The target is a pyridoxamine 5'-phosphate oxidase family protein from Pseudomonadota. Its binding site is assembled from strands, loops and helices, and mixes nonpolar patches with many basic side chains.

Target sequence: MLTQDMKDTLHKQRLGFVATVSETGEPNLSPKGTFVVVDDRTLAFGDIRSPGTIANLCHSPAVEVNFVDPLRRKGFRARGTATIHARDSDIYRLHRARFDRWGTMANRIEHIVLIDVLYAKSLSTPAYDDGAREDDLRAQWSATLLSD

Starting binder, a largely helical miniprotein of 89 residues: MSDFDFDIEDRFLAMLDAAQHASDETLEETVVALRAAFFQSEDERELMRRALRRARRKFPGARRLVKRLDAELRELERAAREERRRRRR

The binder's first helix lies against the target's Pro70, Leu71 and Leu145, with acidic residues around its start reaching Arg72 and Arg138. Its second helix runs across the target's strand residues Ser30 to Lys32, toward Arg14, Trp102 and Met105. All structures and effects described here come from computer prediction, not measurement. Each trial mutates the reference, meaning the best design so far, and is compared with it.

The first trial changes the binder's Ala37 to Arg, and predicted affinity falls far below that of the reference. The alanine, in the second helix, rests against the target's Arg14 and Leu15, and its backbone hydrogen-bonds to Arg14. With arginine, no reliable binding pose emerges. A long side chain probably cannot fit where a methyl group sat.

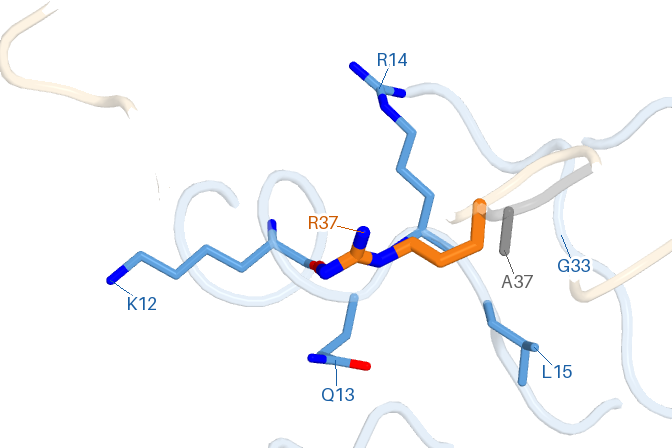
Ala37 to Arg near target Arg14, Leu15 and Gly33, with the old side chain gray, the new one orange and target residues blue. Dashes in these pictures mark polar contacts in a single prediction; a bond that most other predictions lack is treated as absent in the text.

Ala14 to Val, combined with Ala36 to Ile, is likely a setback. In the first helix, valine touches the target's Pro70 just as alanine did. In the second, isoleucine keeps alanine's contacts with Gly33, Met105 and Trp102 and adds Thr34, while the binder's Arg11 slips off Leu71. The contacts offer no clear cause, and neither mutation can be blamed individually.

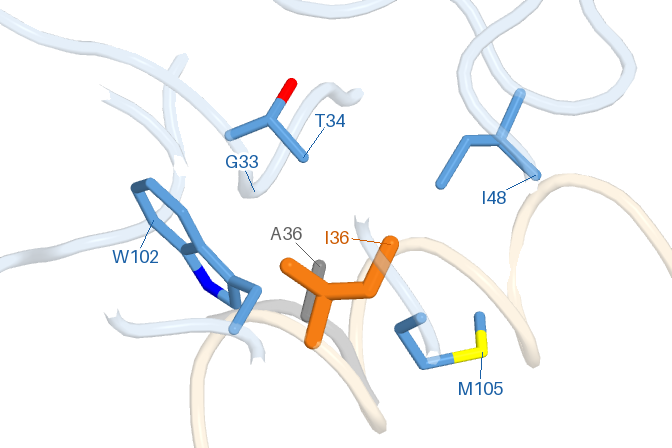
Ala36 to Ile beside target Gly33, Thr34, Trp102 and Met105.

For the Ala37 to Phe variant, modelled binding is much weaker than that of the reference. The close fit against the target's Arg14 and Leu15 gives way to a complex that cannot be placed with confidence. Since a neutral ring fares as badly as a charged chain, size is the more plausible obstacle.

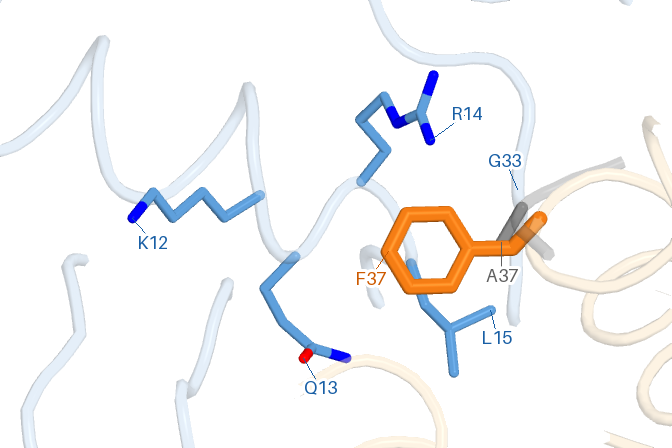
Ala37 to Phe among target Gln13, Arg14, Leu15 and Gly33.

With Ala33 to Ile and Phe59 to Gln together, predicted affinity drops steeply. The binder's Ala33 lies on the target's Pro31 and Lys32, whereas its loop residue Phe59 only grazes Leu145. The variant has no dependable pose. A branched side chain may hold the second helix away from the strand, although losing the phenylalanine could also matter.

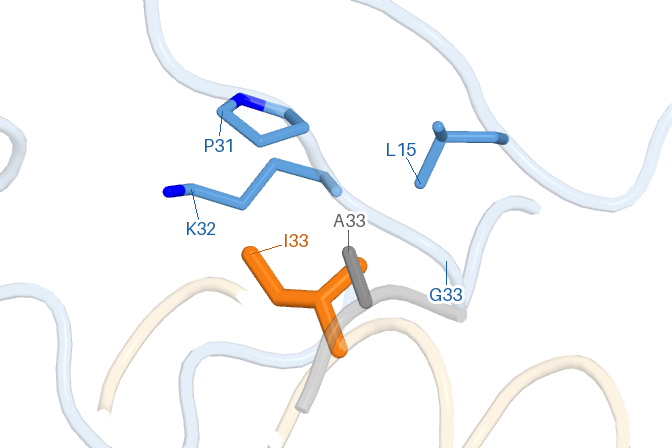
Ala33 to Ile next to target Pro31 and Lys32.

Val32 to Glu is likely an improvement. Valine, in the second helix, makes a nonpolar contact with the target's Ile48. Glutamate preserves that contact and adds a salt bridge to Arg108. Its hydrocarbon stem can lie against a nonpolar neighbor while its carboxylate reaches a basic one, which plausibly explains the gain. Glu32 enters the reference.

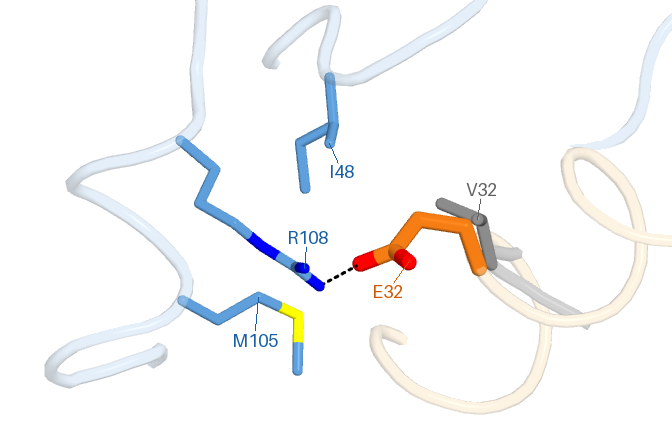
Val32 to Glu with target Ile48, Met105 and Arg108.

The next variant carries Glu25 to Leu and Glu44 to Ser, and its computed binding is far weaker than the reference's. The binder's Glu25, in the second helix, hydrogen-bonds to the target's Ser30 and Thr53, and Glu44, in the third, forms a salt bridge with Arg14. With both carboxylates gone, no convincing pose remains. Either polar anchor, or both, may be needed.

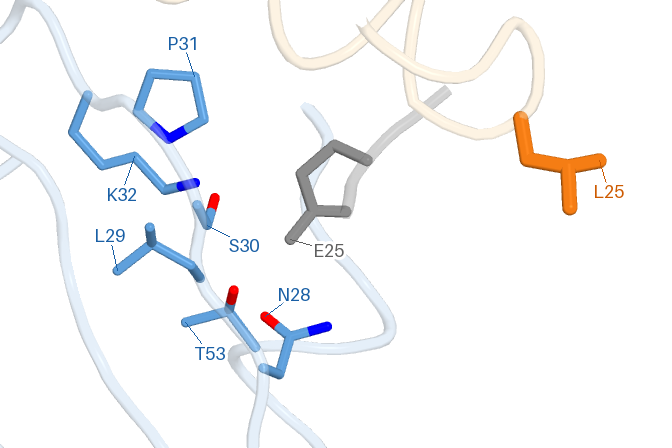
Glu25 to Leu near target Ser30 and Thr53, with the variant laid onto the earlier design's pose.

Changing Phe6 to Met lowers predicted affinity. Neither residue, in the loop before the binder's first helix, makes lasting contact with the target. The binder's distant Gln40 loses its hold on Trp102, but the contacts do not explain how the mutation would cause this.

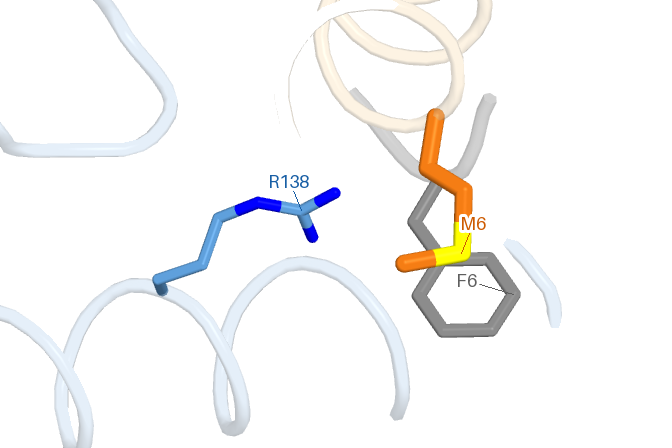
Phe6 to Met, shown with target Arg138.

Arg11 to His is likely a major setback. From the first helix, the arginine lies along the target's Lys12 and Gln13, hydrogen-bonds to Gln13 and pairs with Asp69, despite the like charge of Arg72 nearby. Histidine merely brushes Lys12, Gln13 and Leu71, and the binder's Asp7 and Asp10 lose contacts with Arg72 and Arg138, respectively. The shorter, mostly neutral ring apparently lacks both the reach and the charge for this position.

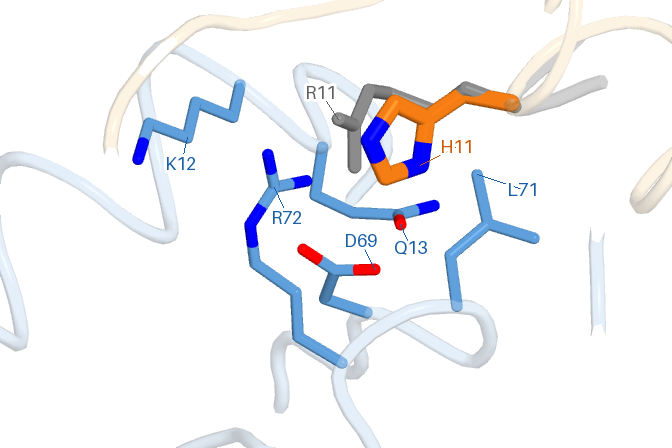
Arg11 to His among target Lys12, Gln13, Asp69 and Arg72.

When Arg35 to Met is paired with Ala36 to Gly, modelled binding is on par with the reference. Methionine still touches the target's Met105 and removes a positive charge from beside Arg108. Glycine keeps the backbone hydrogen bond to Trp102 but gives up packing on Gly33 and Met105. Elsewhere, the binder's Ala37 gains a backbone hydrogen bond to Gly33, while Asp7 and Asp10 lose their salt bridges to Arg138. Gains and losses may cancel, and the reference stays unchanged.

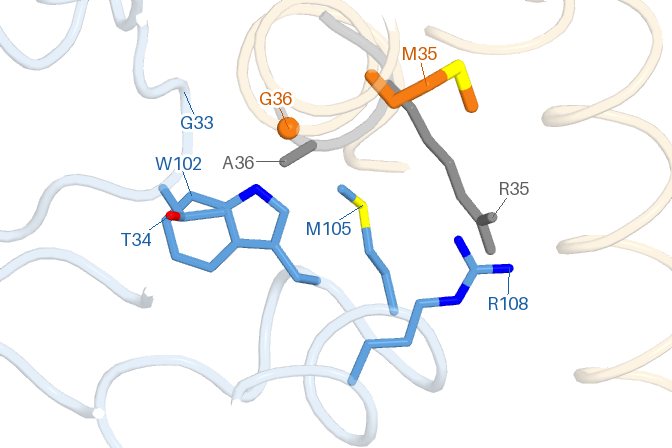
Arg35 to Met and Ala36 to Gly near target Gly33, Trp102, Met105 and Arg108.

Phe6 to Glu together with Ala36 to Asp raises predicted affinity. Glu6, like the phenylalanine, has no stable partner. Asp36 retains the contact with the target's Gly33 and the backbone hydrogen bond to Trp102, and trades Met105 for Thr34. The binder's Glu32 leaves Ile48 and forms a salt bridge with Arg49. Added negative charge may suit this basic surface, though the credit cannot be divided. Both mutations are carried forward.

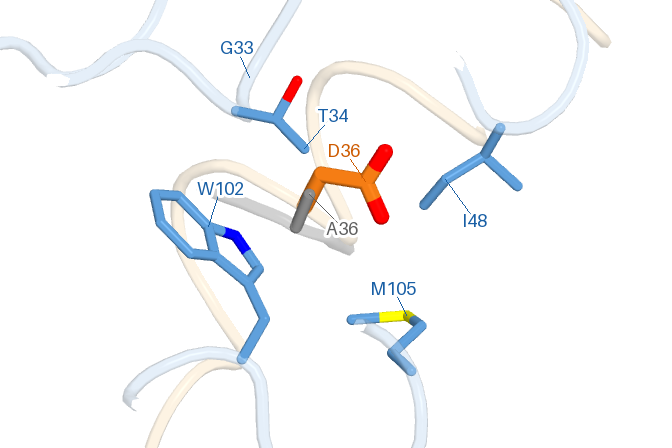
Ala36 to Asp beside target Gly33, Thr34 and Trp102.

Phe4 to Tyr is likely a wash. The phenylalanine, in the binder's opening loop, scarcely reaches the target's Arg14, and tyrosine finds no persistent contact. The binder's Phe59 settles against Leu145 without evident benefit. The added hydroxyl seems to have nothing to engage, and Phe4 stays.

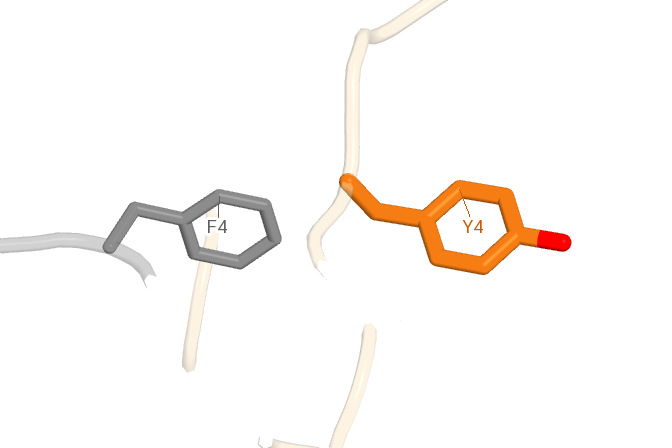
Phe4 to Tyr, with the old binder laid onto the new pose and no target residue close enough to draw.

In the Ala33 to Lys variant, computed binding is much weaker than in the reference. Alanine's fit against the target's Pro31 and Lys32 is lost, and no trustworthy pose replaces it. Repulsion from Lys32 may contribute, but the similar result with the isoleucine-containing variant suggests a shortage of room.

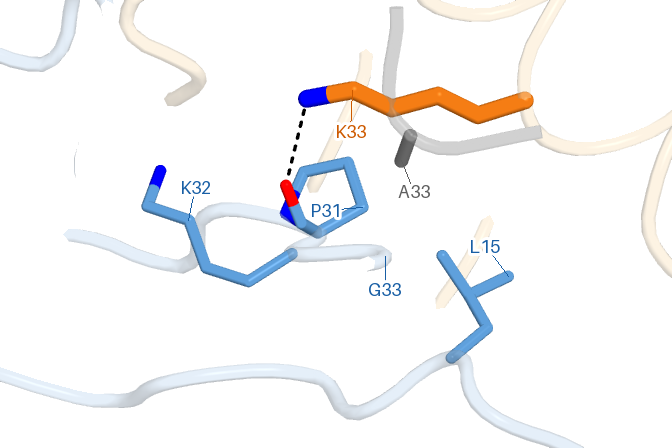
Ala33 to Lys near target Leu15, Pro31 and Lys32.

Changing Asp5 to Glu leaves predicted affinity about the same. This loop aspartate has only a glancing contact with the target's Lys12, and glutamate has no steady one. The binder's Asp7 also stops packing against Leu71 and Arg138. Lengthening a peripheral side chain while keeping its charge appears to matter little, so Asp5 remains.

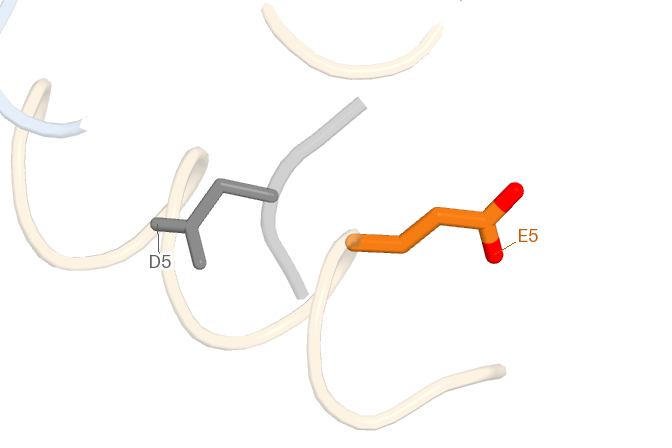
Asp5 to Glu, with the old binder laid onto the new pose and no target residue near enough to show.

Arg11 to Met, made alongside Asp36 to Ser, is likely a step backward. In this reference the arginine rests on the target's Lys12 and Leu71. Methionine touches these as well as Gln13 and Asp69, but cannot offer Asp69 a complementary charge. Serine keeps Gly33 and the backbone bond to Trp102 but loses Thr34, and the binder's Glu32 returns from Arg49 to Ile48. Poorer charge pairing could be responsible, through either mutation.

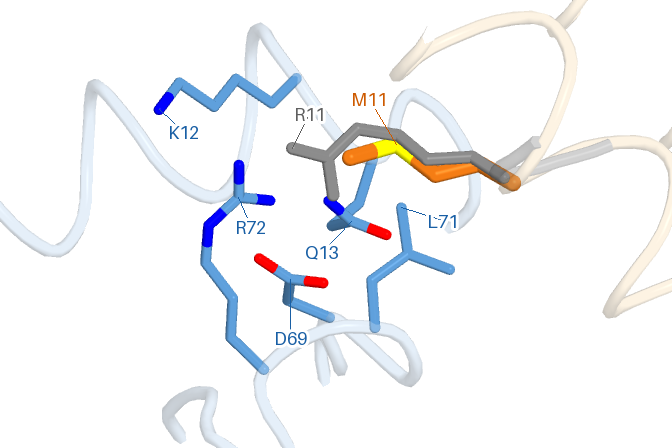
Arg11 to Met among target Lys12, Gln13, Asp69 and Leu71.

For the variant with Ala14 to Arg and Gln40 to Leu, modelled binding is weaker than that of the reference. The new arginine extends beyond the target's Pro70 to Leu145. The leucine, in the loop after the second helix, keeps Trp102 and adds the target's Arg14 and Arg101. Although contacts multiply, a charge now meets a nonpolar patch and a nonpolar group meets two arginines, and either mismatch might be costly.

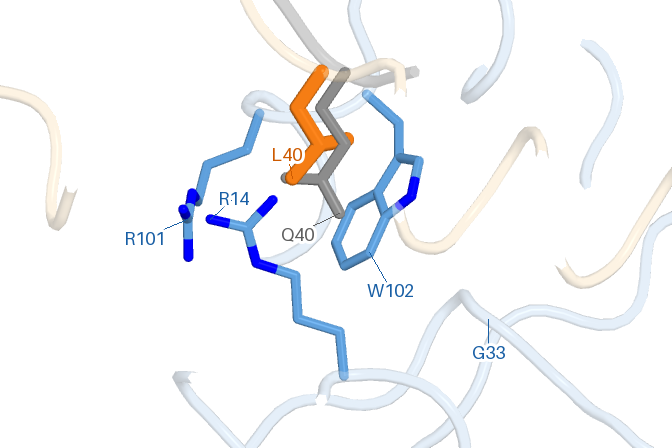
Gln40 to Leu beside target Arg14, Arg101 and Trp102.

With Ala14 to Ile and Ala55 to Gly, predicted affinity rises. Where alanine reached only the target's Pro70, isoleucine also meets Leu71, Leu145 and Leu146. Position 55, in the third helix, has no steady target contact in either form. Elsewhere, the binder's Glu6 pairs with Arg138, Lys58 hydrogen-bonds to the Leu146 backbone and Glu83 touches Thr104, while Met15 leaves Pro70 and Ala33 leaves Lys32. Isoleucine plausibly fills a nonpolar patch that valine did not span, although the glycine may contribute. Both mutations join the reference.

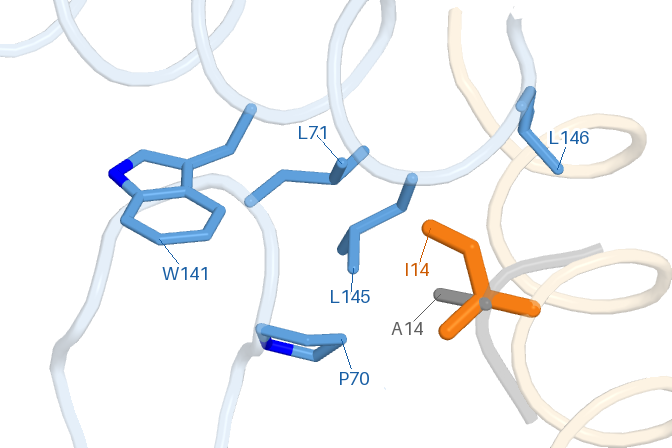
Ala14 to Ile against target Pro70, Leu71, Leu145 and Leu146.

Ala37 to Val, combined with Glu72 to Asp, is likely a severe setback. Valine keeps alanine's contacts with the target's Arg14 and Leu15 and also meets Gly33. In the fourth helix, aspartate loses glutamate's faint contact with Arg108. The binder's Asp5, Glu6 and Glu83 lose contacts with Lys12, Arg138 and Thr104, respectively. Crowding at position 37 would agree with the arginine and phenylalanine results, but this trial does not isolate it.

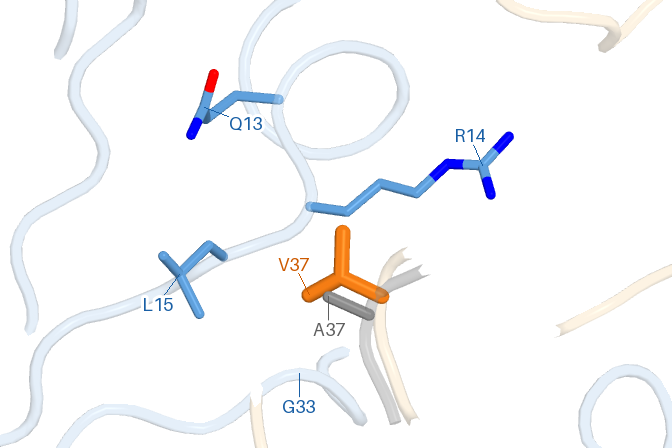
Ala37 to Val near target Arg14, Leu15 and Gly33.

The best design overall carries Phe6 to Glu, Ala14 to Ile, Val32 to Glu, Ala36 to Asp and Ala55 to Gly. Its interface is modelled with confidence, and it is predicted to bind far better than the starting design.

Final binder: MSDFDEDIEDRFLIMLDAAQHASDETLEETVEALRDAFFQSEDERELMRRALRRGRRKFPGARRLVKRLDAELRELERAAREERRRRRR

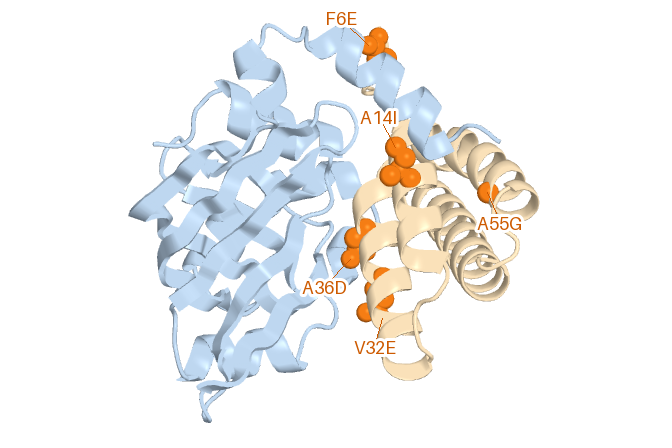
The whole final complex, with the target pale blue, the binder pale orange and side chains that differ from the start as orange spheres.

Against this target, the predictions favor a binder whose second helix lies close to the surface, with alanine at position 33 against the target's Pro31 and at position 37 against Arg14 and Leu15. On the first helix, they favor arginine at position 11, within reach of the target's Gln13 and Asp69, and a sizeable nonpolar residue at position 14, where isoleucine joins Pro70 and Leu71 to Leu145 and Leu146.

Around these contacts, they favor acidic side chains. The clearest case is the binder's Glu32, which can pair with the target's Arg108 or Arg49. Support for the binder's Glu6, Glu25, Asp36 and Glu44, and for a polar Gln40, comes only from paired mutations. Conservative changes at positions 4 and 5 make little difference. The changes to avoid are added bulk at positions 33 and 37, replacement of Arg11, and removal of Glu25 and Glu44 together. Extra contacts alone are a poor guide, since the predictions seem to reward them mainly where size and polarity match the target's surface.